Mutating an antibody Fv against a Patulibacter tautomerase domain protein

The target was a 4-oxalocrotonate tautomerase domain-containing protein from Patulibacter.

Target sequence: MPILHVRALPTHDPTDVRSVVEGLCEDVAAATGIALAEISVTWTWLAAGHYATGGTAGAAQAEDEHPILVDVLVADRHPQERIERLLLAVADGLGRRTEVTRENVVVTAVPVRSGHVLGRGRIERW

Starting Fv, with its heavy chain (HC) and light chain (LC) each numbered sequentially: VH: EVKLEESGGGLVQPGGSMKLSCAASGFKFGETHMDWVRQSPEKGLEWVAEIQTKGLSYATNYAESVKGRFTISRDDSRSVVYLQMNNLKPEDTGIYYCTGKLLLYWGQGTTLTVSS VL: DIVLTQSPASLAVSLGQRATISCRASESLFYNNLEELNWFQQKAGQPPKFLIYAAEILVSGVPARFSGSGSGTDFSLIIHPVEEDDTAVYFCQQSYSDTWTFGGGTKLEIK

Structure prediction before any mutation:
Amino acid sequence: MPILHVRALPTHDPTDVRSVVEGLCEDVAAATGIALAEISVTWTWLAAGHYATGGTAGAAQAEDEHPILVDVLVADRHPQERIERLLLAVADGLGRRTEVTRENVVVTAVPVRSGHVLGRGRIERW
Amino acid sequence: EVKLEESGGGLVQPGGSMKLSCAASGFKFGETHMDWVRQSPEKGLEWVAEIQTKGLSYATNYAESVKGRFTISRDDSRSVVYLQMNNLKPEDTGIYYCTGKLLLYWGQGTTLTVSS
Amino acid sequence: DIVLTQSPASLAVSLGQRATISCRASESLFYNNLEELNWFQQKAGQPPKFLIYAAEILVSGVPARFSGSGSGTDFSLIIHPVEEDDTAVYFCQQSYSDTWTFGGGTKLEIK
């Protein structure tokens, strides 16, 4: 952990999802010092009309509407400043690798308590 | 403006070798996966090879028809991608295109003729 | 490898009329809520040009008279109204697998 879940409407030009998700892993590792092997990123395309903001459903990724949504599941042991660096690194990484700017990304930290993760067949504690 | 400019094509006998180069400009080359695609009358368009970015350890992938004979590489400081082609066969004859950003960017192509 | 079969091999269409080009895939191309099927245009002496990705999404700068549709294994490229500048060979391409493949092409001529 951390585990990043990215959700986006289709972009106007093709997005190299492999490059973006692998690059985000590197960006998070560099910004936080968390080992690369502990970082996971998933990417989900939202079908046209399946994402609304302010009561308006979007068909395609707009420049300043329907921000890319990222949920970050992260152990609750990290200091606040490290969490802030993580959130910023995700928004900046998406801004460099996609057609959206960092300002059109919403990143949410979801703290996970010790003992609430099963990984590699074990309950993880911290 | 995005530009991809291939060079190094020409006439080669079967069993020979050739190295293609592709000079890139107008985009963030170091953050872009690059591919080679070839075209011939007999086989049409064929994807040949890919090379990923430094952040992905320059990982490569090849079409089965060229695996073991072709090597893709890149030099990020010069914004160049290469294709080293060994043990060339007549069926490798065609126009070789340098491409980037999931086939959004294309060069004009360079012609390779492998003739016995 | 995924086989893409295009039809027809060639097509002659009068100015202002509709051209329809079909592409059939040997297996479903649906992945992550998108159809991994793309369309390219190649004019004589030029490299291919990207027209449509994900079956129906126009790449930036492509005229609205181009459209794409389809799902699973059956896809279509539609040009309406056809203009003289549309004389070209059109290719479908799949990005579903790690080994990308192209259709055999469809030559469009303007009468």

All structures and binding outcomes here were predicted by computer, not measured.

The first variant, HC G55V, was predicted to bind better and became the incumbent. The glycine in CDR-H2 had only grazed target Glu26, whereas valine rested against both Gly23 and Glu26 on that helix. A helical glycine leaves a shallow hollow, which a small hydrophobic side chain probably suited.

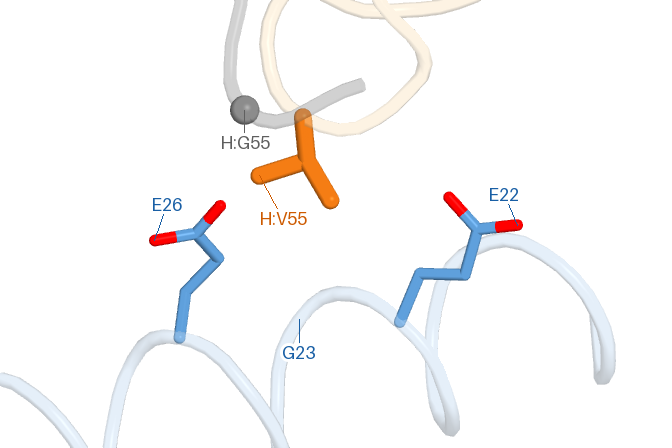
HC G55V beside target Glu22, Gly23 and Glu26, with the old residue gray, the new one orange and the target blue. These views use one predicted model apiece and draw its polar contacts as dashes; the text counts only contacts that most of the models share.

HC E31Y + H33R was also predicted to bind better, and both mutations were kept. In CDR-H1, Tyr31 lay against target Arg96 and Arg97, which the glutamate had hardly reached, while HC position 33 stayed at the fringe of target Asp16. Hydrogen bonds also appeared from HC Lys28 to the target Gly95 backbone, HC Gln52 to target Asp16 and HC Thr53 to target Ser19. Aromatic rings pair well with arginine, though neither mutation was tested alone.

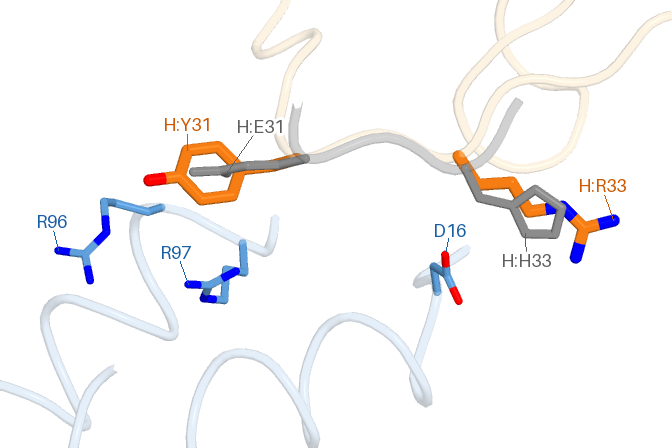
HC E31Y + H33R with target Asp16, Arg96 and Arg97.

LC L34D + Y53G was predicted to bind far worse and was dropped. LC Leu34 had leaned on target Trp45, while LC Tyr53 had hydrogen-bonded to target Thr11 and covered the loop from there to Pro14. Neither replacement held a contact, and the pose shifted. Stripping nonpolar surface from two sites at once was the likely cause.

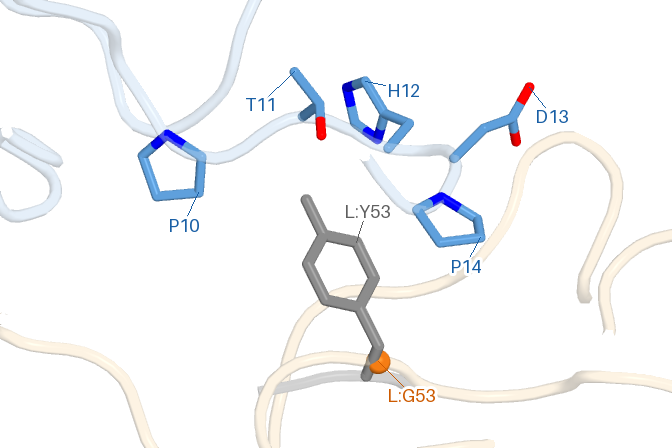
LC Y53G beside the target loop from Pro10 to Pro14.

With HC L104H, predicted binding was far worse, so leucine stayed. Histidine sat against target Asp13 as the CDR-H3 leucine had, but HC Thr53 lost its hydrogen bond to target Ser19 and LC Asn33 its packing with target Trp45. The local contacts did not explain so large a drop.

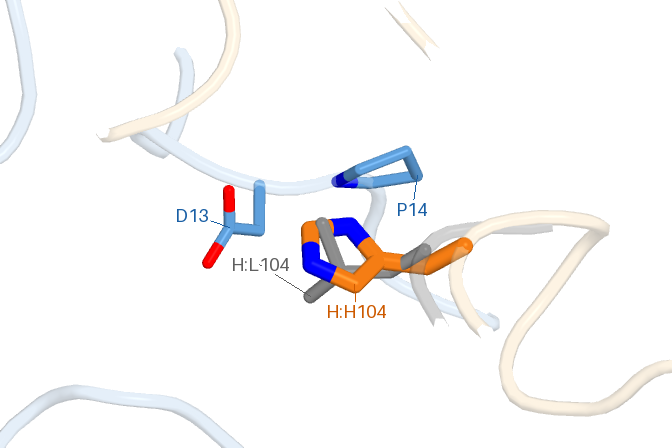
HC L104H with target Asp13 and Pro14.

LC E35S was predicted to bind about the same and was not adopted. Neither residue at this CDR-L1 position engaged the target consistently, which fit the result, although HC Leu102 lost touch with target Thr15.

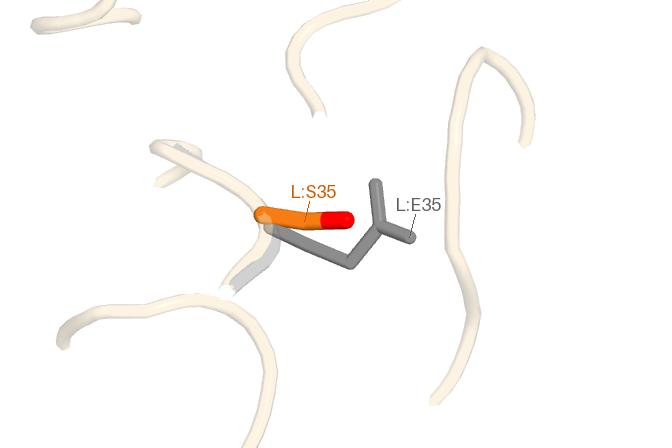
LC E35S, with no target residue near enough to draw.

The variant HC T53I was predicted to bind better and took over as the incumbent. Threonine had hydrogen-bonded to target Ser19, and isoleucine packed against that serine instead, while LC Tyr53 eased off target His12. A surface hydrogen bond competes with water, so a larger nonpolar contact may have been worth more here.

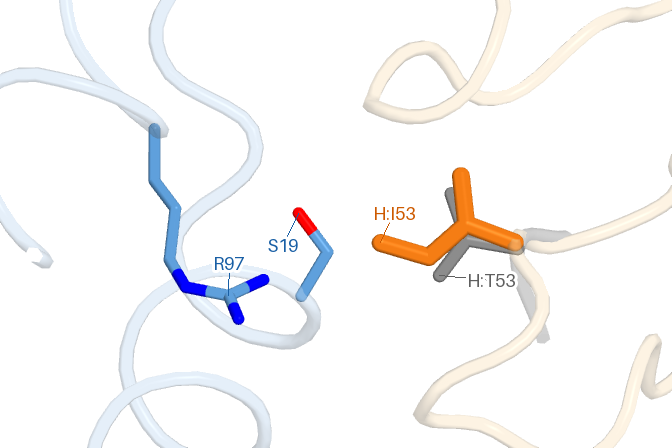
HC T53I with target Ser19 and Arg97.

HC K28L + LC Y53L left predicted binding roughly unchanged, and the incumbent stood. HC Leu28 gave up the lysine's hydrogen bond, by then to the target Arg96 backbone. LC Leu53 kept only target Pro14 among the tyrosine's partners. New packing may have compensated: HC Leu104 met target Pro14, LC Leu34 met target Pro10 and LC Ile57 met target His12.

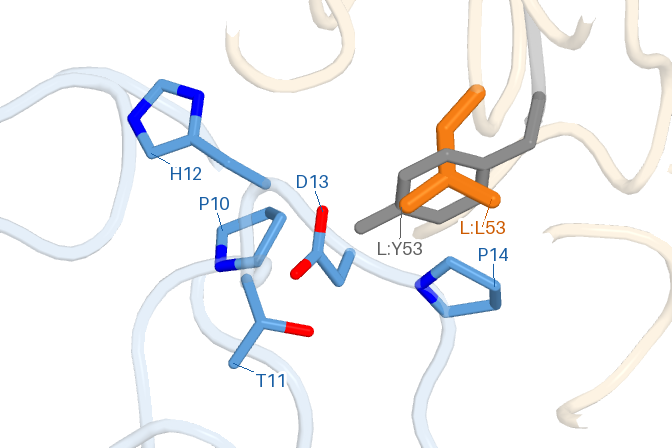
LC Y53L along target residues Pro10 to Pro14.

LC N33T was predicted to bind worse and was set aside. Threonine preserved the hydrogen bond to the target Trp45 backbone but no longer packed against that residue. Its neighbor, LC Asn32, lost its own Trp45 packing and its bonds to the backbone of target Trp43 and Trp45. The branched side chain may have disturbed how CDR-L1 met this strand.

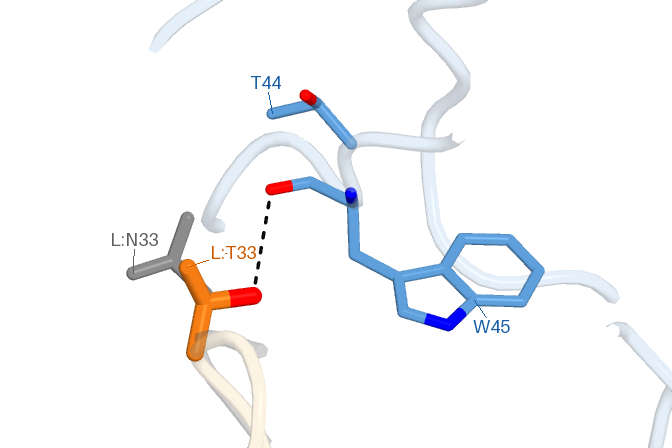
LC N33T with target Thr44 and Trp45.

For HC L102T, the prediction was far worse binding, and the mutation was discarded. Leucine had spanned target Pro14 and Asp16, but threonine reached only Asp16, and LC Asn32 lost its bond to the target Trp45 backbone. The shorter, more polar residue was probably a poor partner for the proline ring.

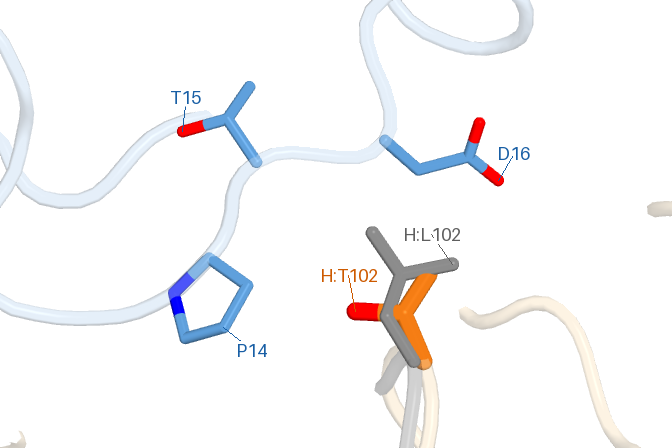
HC L102T with target Pro14, Thr15 and Asp16.

HC L56Y was predicted to bind far worse and was not kept. Leucine had nestled among target Arg18, Ser19 and Glu22. The variant could not be placed reliably on the target, so crowding by the larger ring was only a guess.

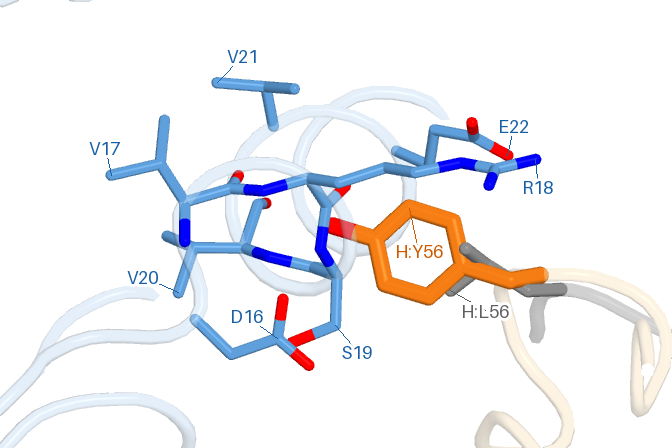
HC L56Y laid onto the earlier design's pose, beside target residues Asp16 to Glu22.

The pair HC R33A + LC L58F was predicted to bind worse, leaving the incumbent in place. Before and after, HC position 33 only skimmed target Asp16 and LC position 58 only skimmed target His12. LC Tyr53 even regained its packing with that histidine, so the contacts offered no explanation.

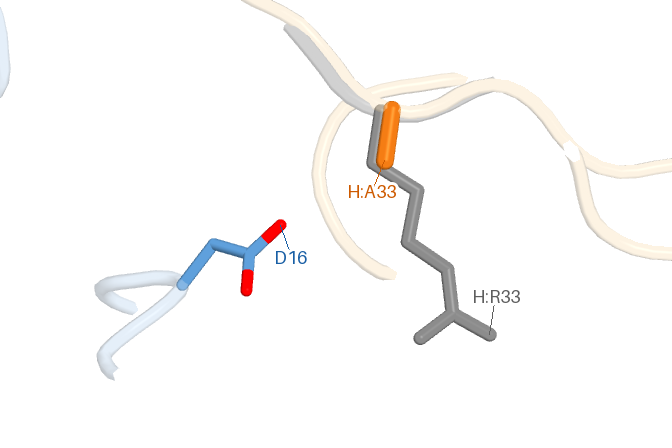
HC R33A with target Asp16.

LC Y53F + I57T was predicted to bind worse and was rejected. Lacking the hydroxyl, LC Phe53 made no hydrogen bonds to target Thr11 and packed only against target Pro14. LC Thr57 lost the isoleucine's contact with target Pro10, and the LC Ser60 backbone let go of target Asp13. Either mutation could have been responsible.

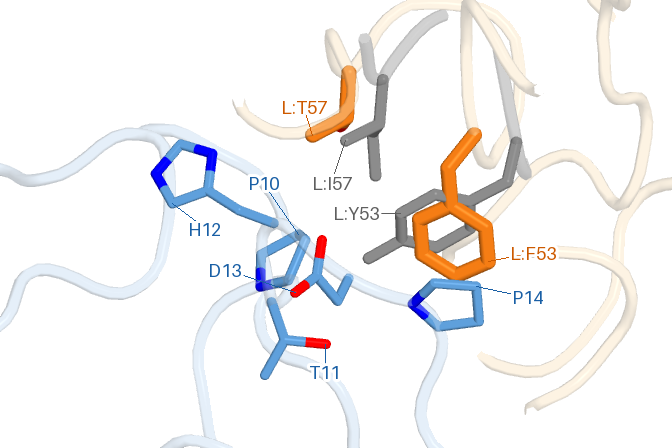
LC Y53F + I57T beside target residues Pro10 to Pro14.

LC E36Q + Y53H was predicted to bind better and became the incumbent. Where tyrosine had bonded to the side chain and backbone of target Thr11, histidine bonded to the backbone of Thr11 and His12, still resting on Asp13 and Pro14. LC Leu34 and Ile57 gained packing with target Pro10 and His12, respectively. The smaller polar ring may have fitted this loop more closely. LC position 36 had no lasting contact in either form, but removing its charge could also have helped.

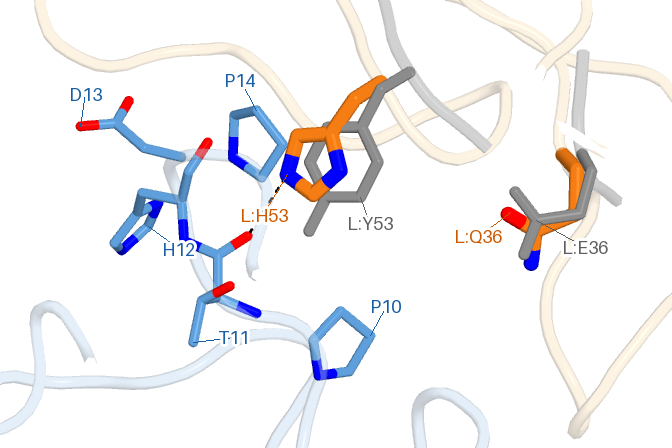
LC E36Q + Y53H with the target loop from Pro10 to Pro14.

HC L56Y, made this time on the new incumbent, was predicted to bind far worse and was dropped. Tyrosine touched target Arg18 and Glu22 but missed Ser19, and LC Ile57 parted from target His12. The repeated result suggested that this patch of helix accommodated leucine better than a long, rigid ring.

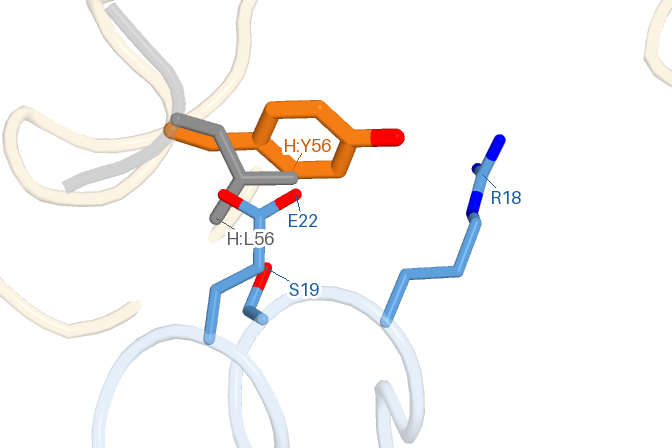
HC L56Y with target Arg18, Ser19 and Glu22.

Predicted binding for LC E56N was about level with the incumbent, which was retained. The CDR-L2 glutamate had merely brushed target Ala48, and asparagine found no regular partner. LC Ile57 lost its packing with target His12, apparently at little cost.

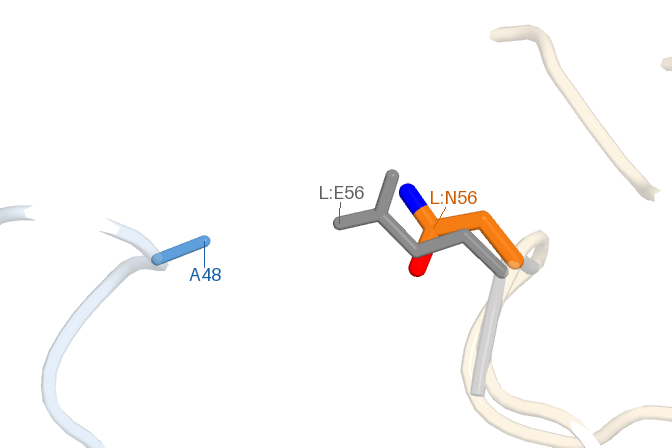
LC E56N with target Ala48.

LC N32I + I57D was predicted to bind far worse and went no further. LC Asn32 had hydrogen-bonded to the backbone of target Trp43 and Trp45, and LC Ile57 had packed against target Pro10 and His12. No dependable pose emerged for the variant. Removing an amide from a polar site and adding a charge beside proline were both plausible causes.

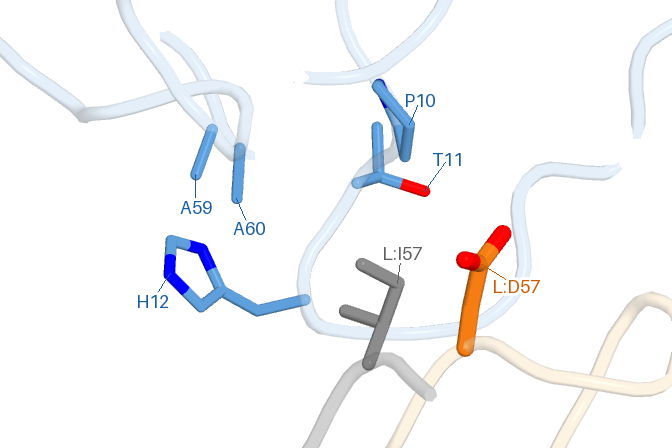
LC I57D with target Pro10, Thr11, His12, Ala59 and Ala60.

HC Y31W + LC V59L was predicted to bind worse, and neither mutation was kept. HC Trp31 still lay against target Arg96 and Arg97 but lacked the tyrosine's hydrogen bond to Arg96. LC Leu59 made firmer contact with target Asp13, yet other binder residues lost packing with target Pro14, Thr15 and Trp45. The missing bond may have mattered, but the mutations' effects could not be separated.

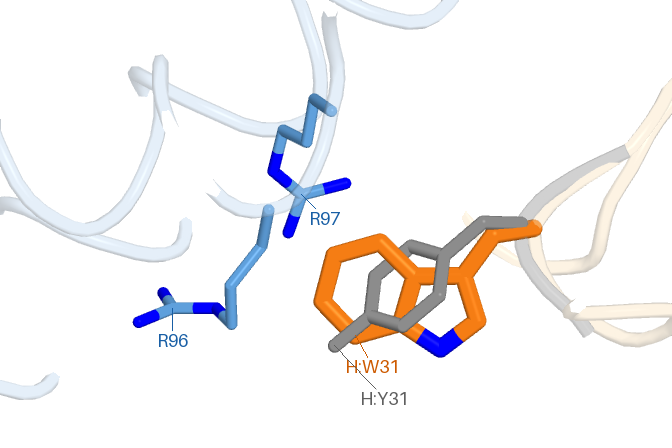
HC Y31W with target Arg96 and Arg97.

The best design overall carried HC E31Y + H33R + T53I + G55V and LC E36Q + Y53H. It was predicted to bind far better than the starting Fv, with a confidently modelled interface.

Final Fv: VH: EVKLEESGGGLVQPGGSMKLSCAASGFKFGYTRMDWVRQSPEKGLEWVAEIQIKVLSYATNYAESVKGRFTISRDDSRSVVYLQMNNLKPEDTGIYYCTGKLLLYWGQGTTLTVSS VL: DIVLTQSPASLAVSLGQRATISCRASESLFYNNLEQLNWFQQKAGQPPKFLIHAAEILVSGVPARFSGSGSGTDFSLIIHPVEEDDTAVYFCQQSYSDTWTFGGGTKLEIK

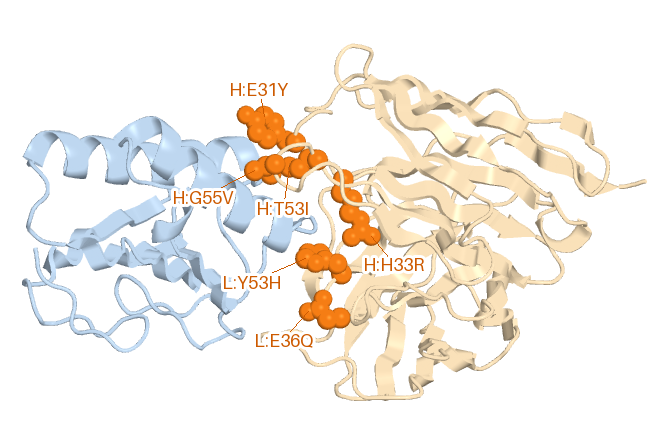
The final complex, with the target pale blue, the binder pale orange and the side chains changed from the start as orange spheres.

Along the target helix from Arg18 to Glu26, the predictions favored aliphatic side chains: HC Ile53, Val55 and Leu56. At target Arg96 and Arg97, the preferred design offered HC Tyr31, a ring able to both pack and hydrogen-bond. The target loop from Pro10 to Asp16 was best served by nonpolar HC Leu102, HC Leu104 and LC Ile57, alongside hydrogen bonds from HC Gln52, LC His53 and LC Ser60, although leucine at LC 53 was tolerated in one pairing. The target strand at Trp43 and Trp45 was matched by the small amides of LC Asn32 and Asn33, with LC Leu34 against Trp45.

The predictions argued against tyrosine at HC 56, polar replacements for the CDR-H3 leucines and threonine at LC 33. Less directly, since the evidence came from paired mutations, they also disfavored isoleucine at LC 32, glycine at LC 53 and polar or acidic residues in place of LC Leu34 and Ile57.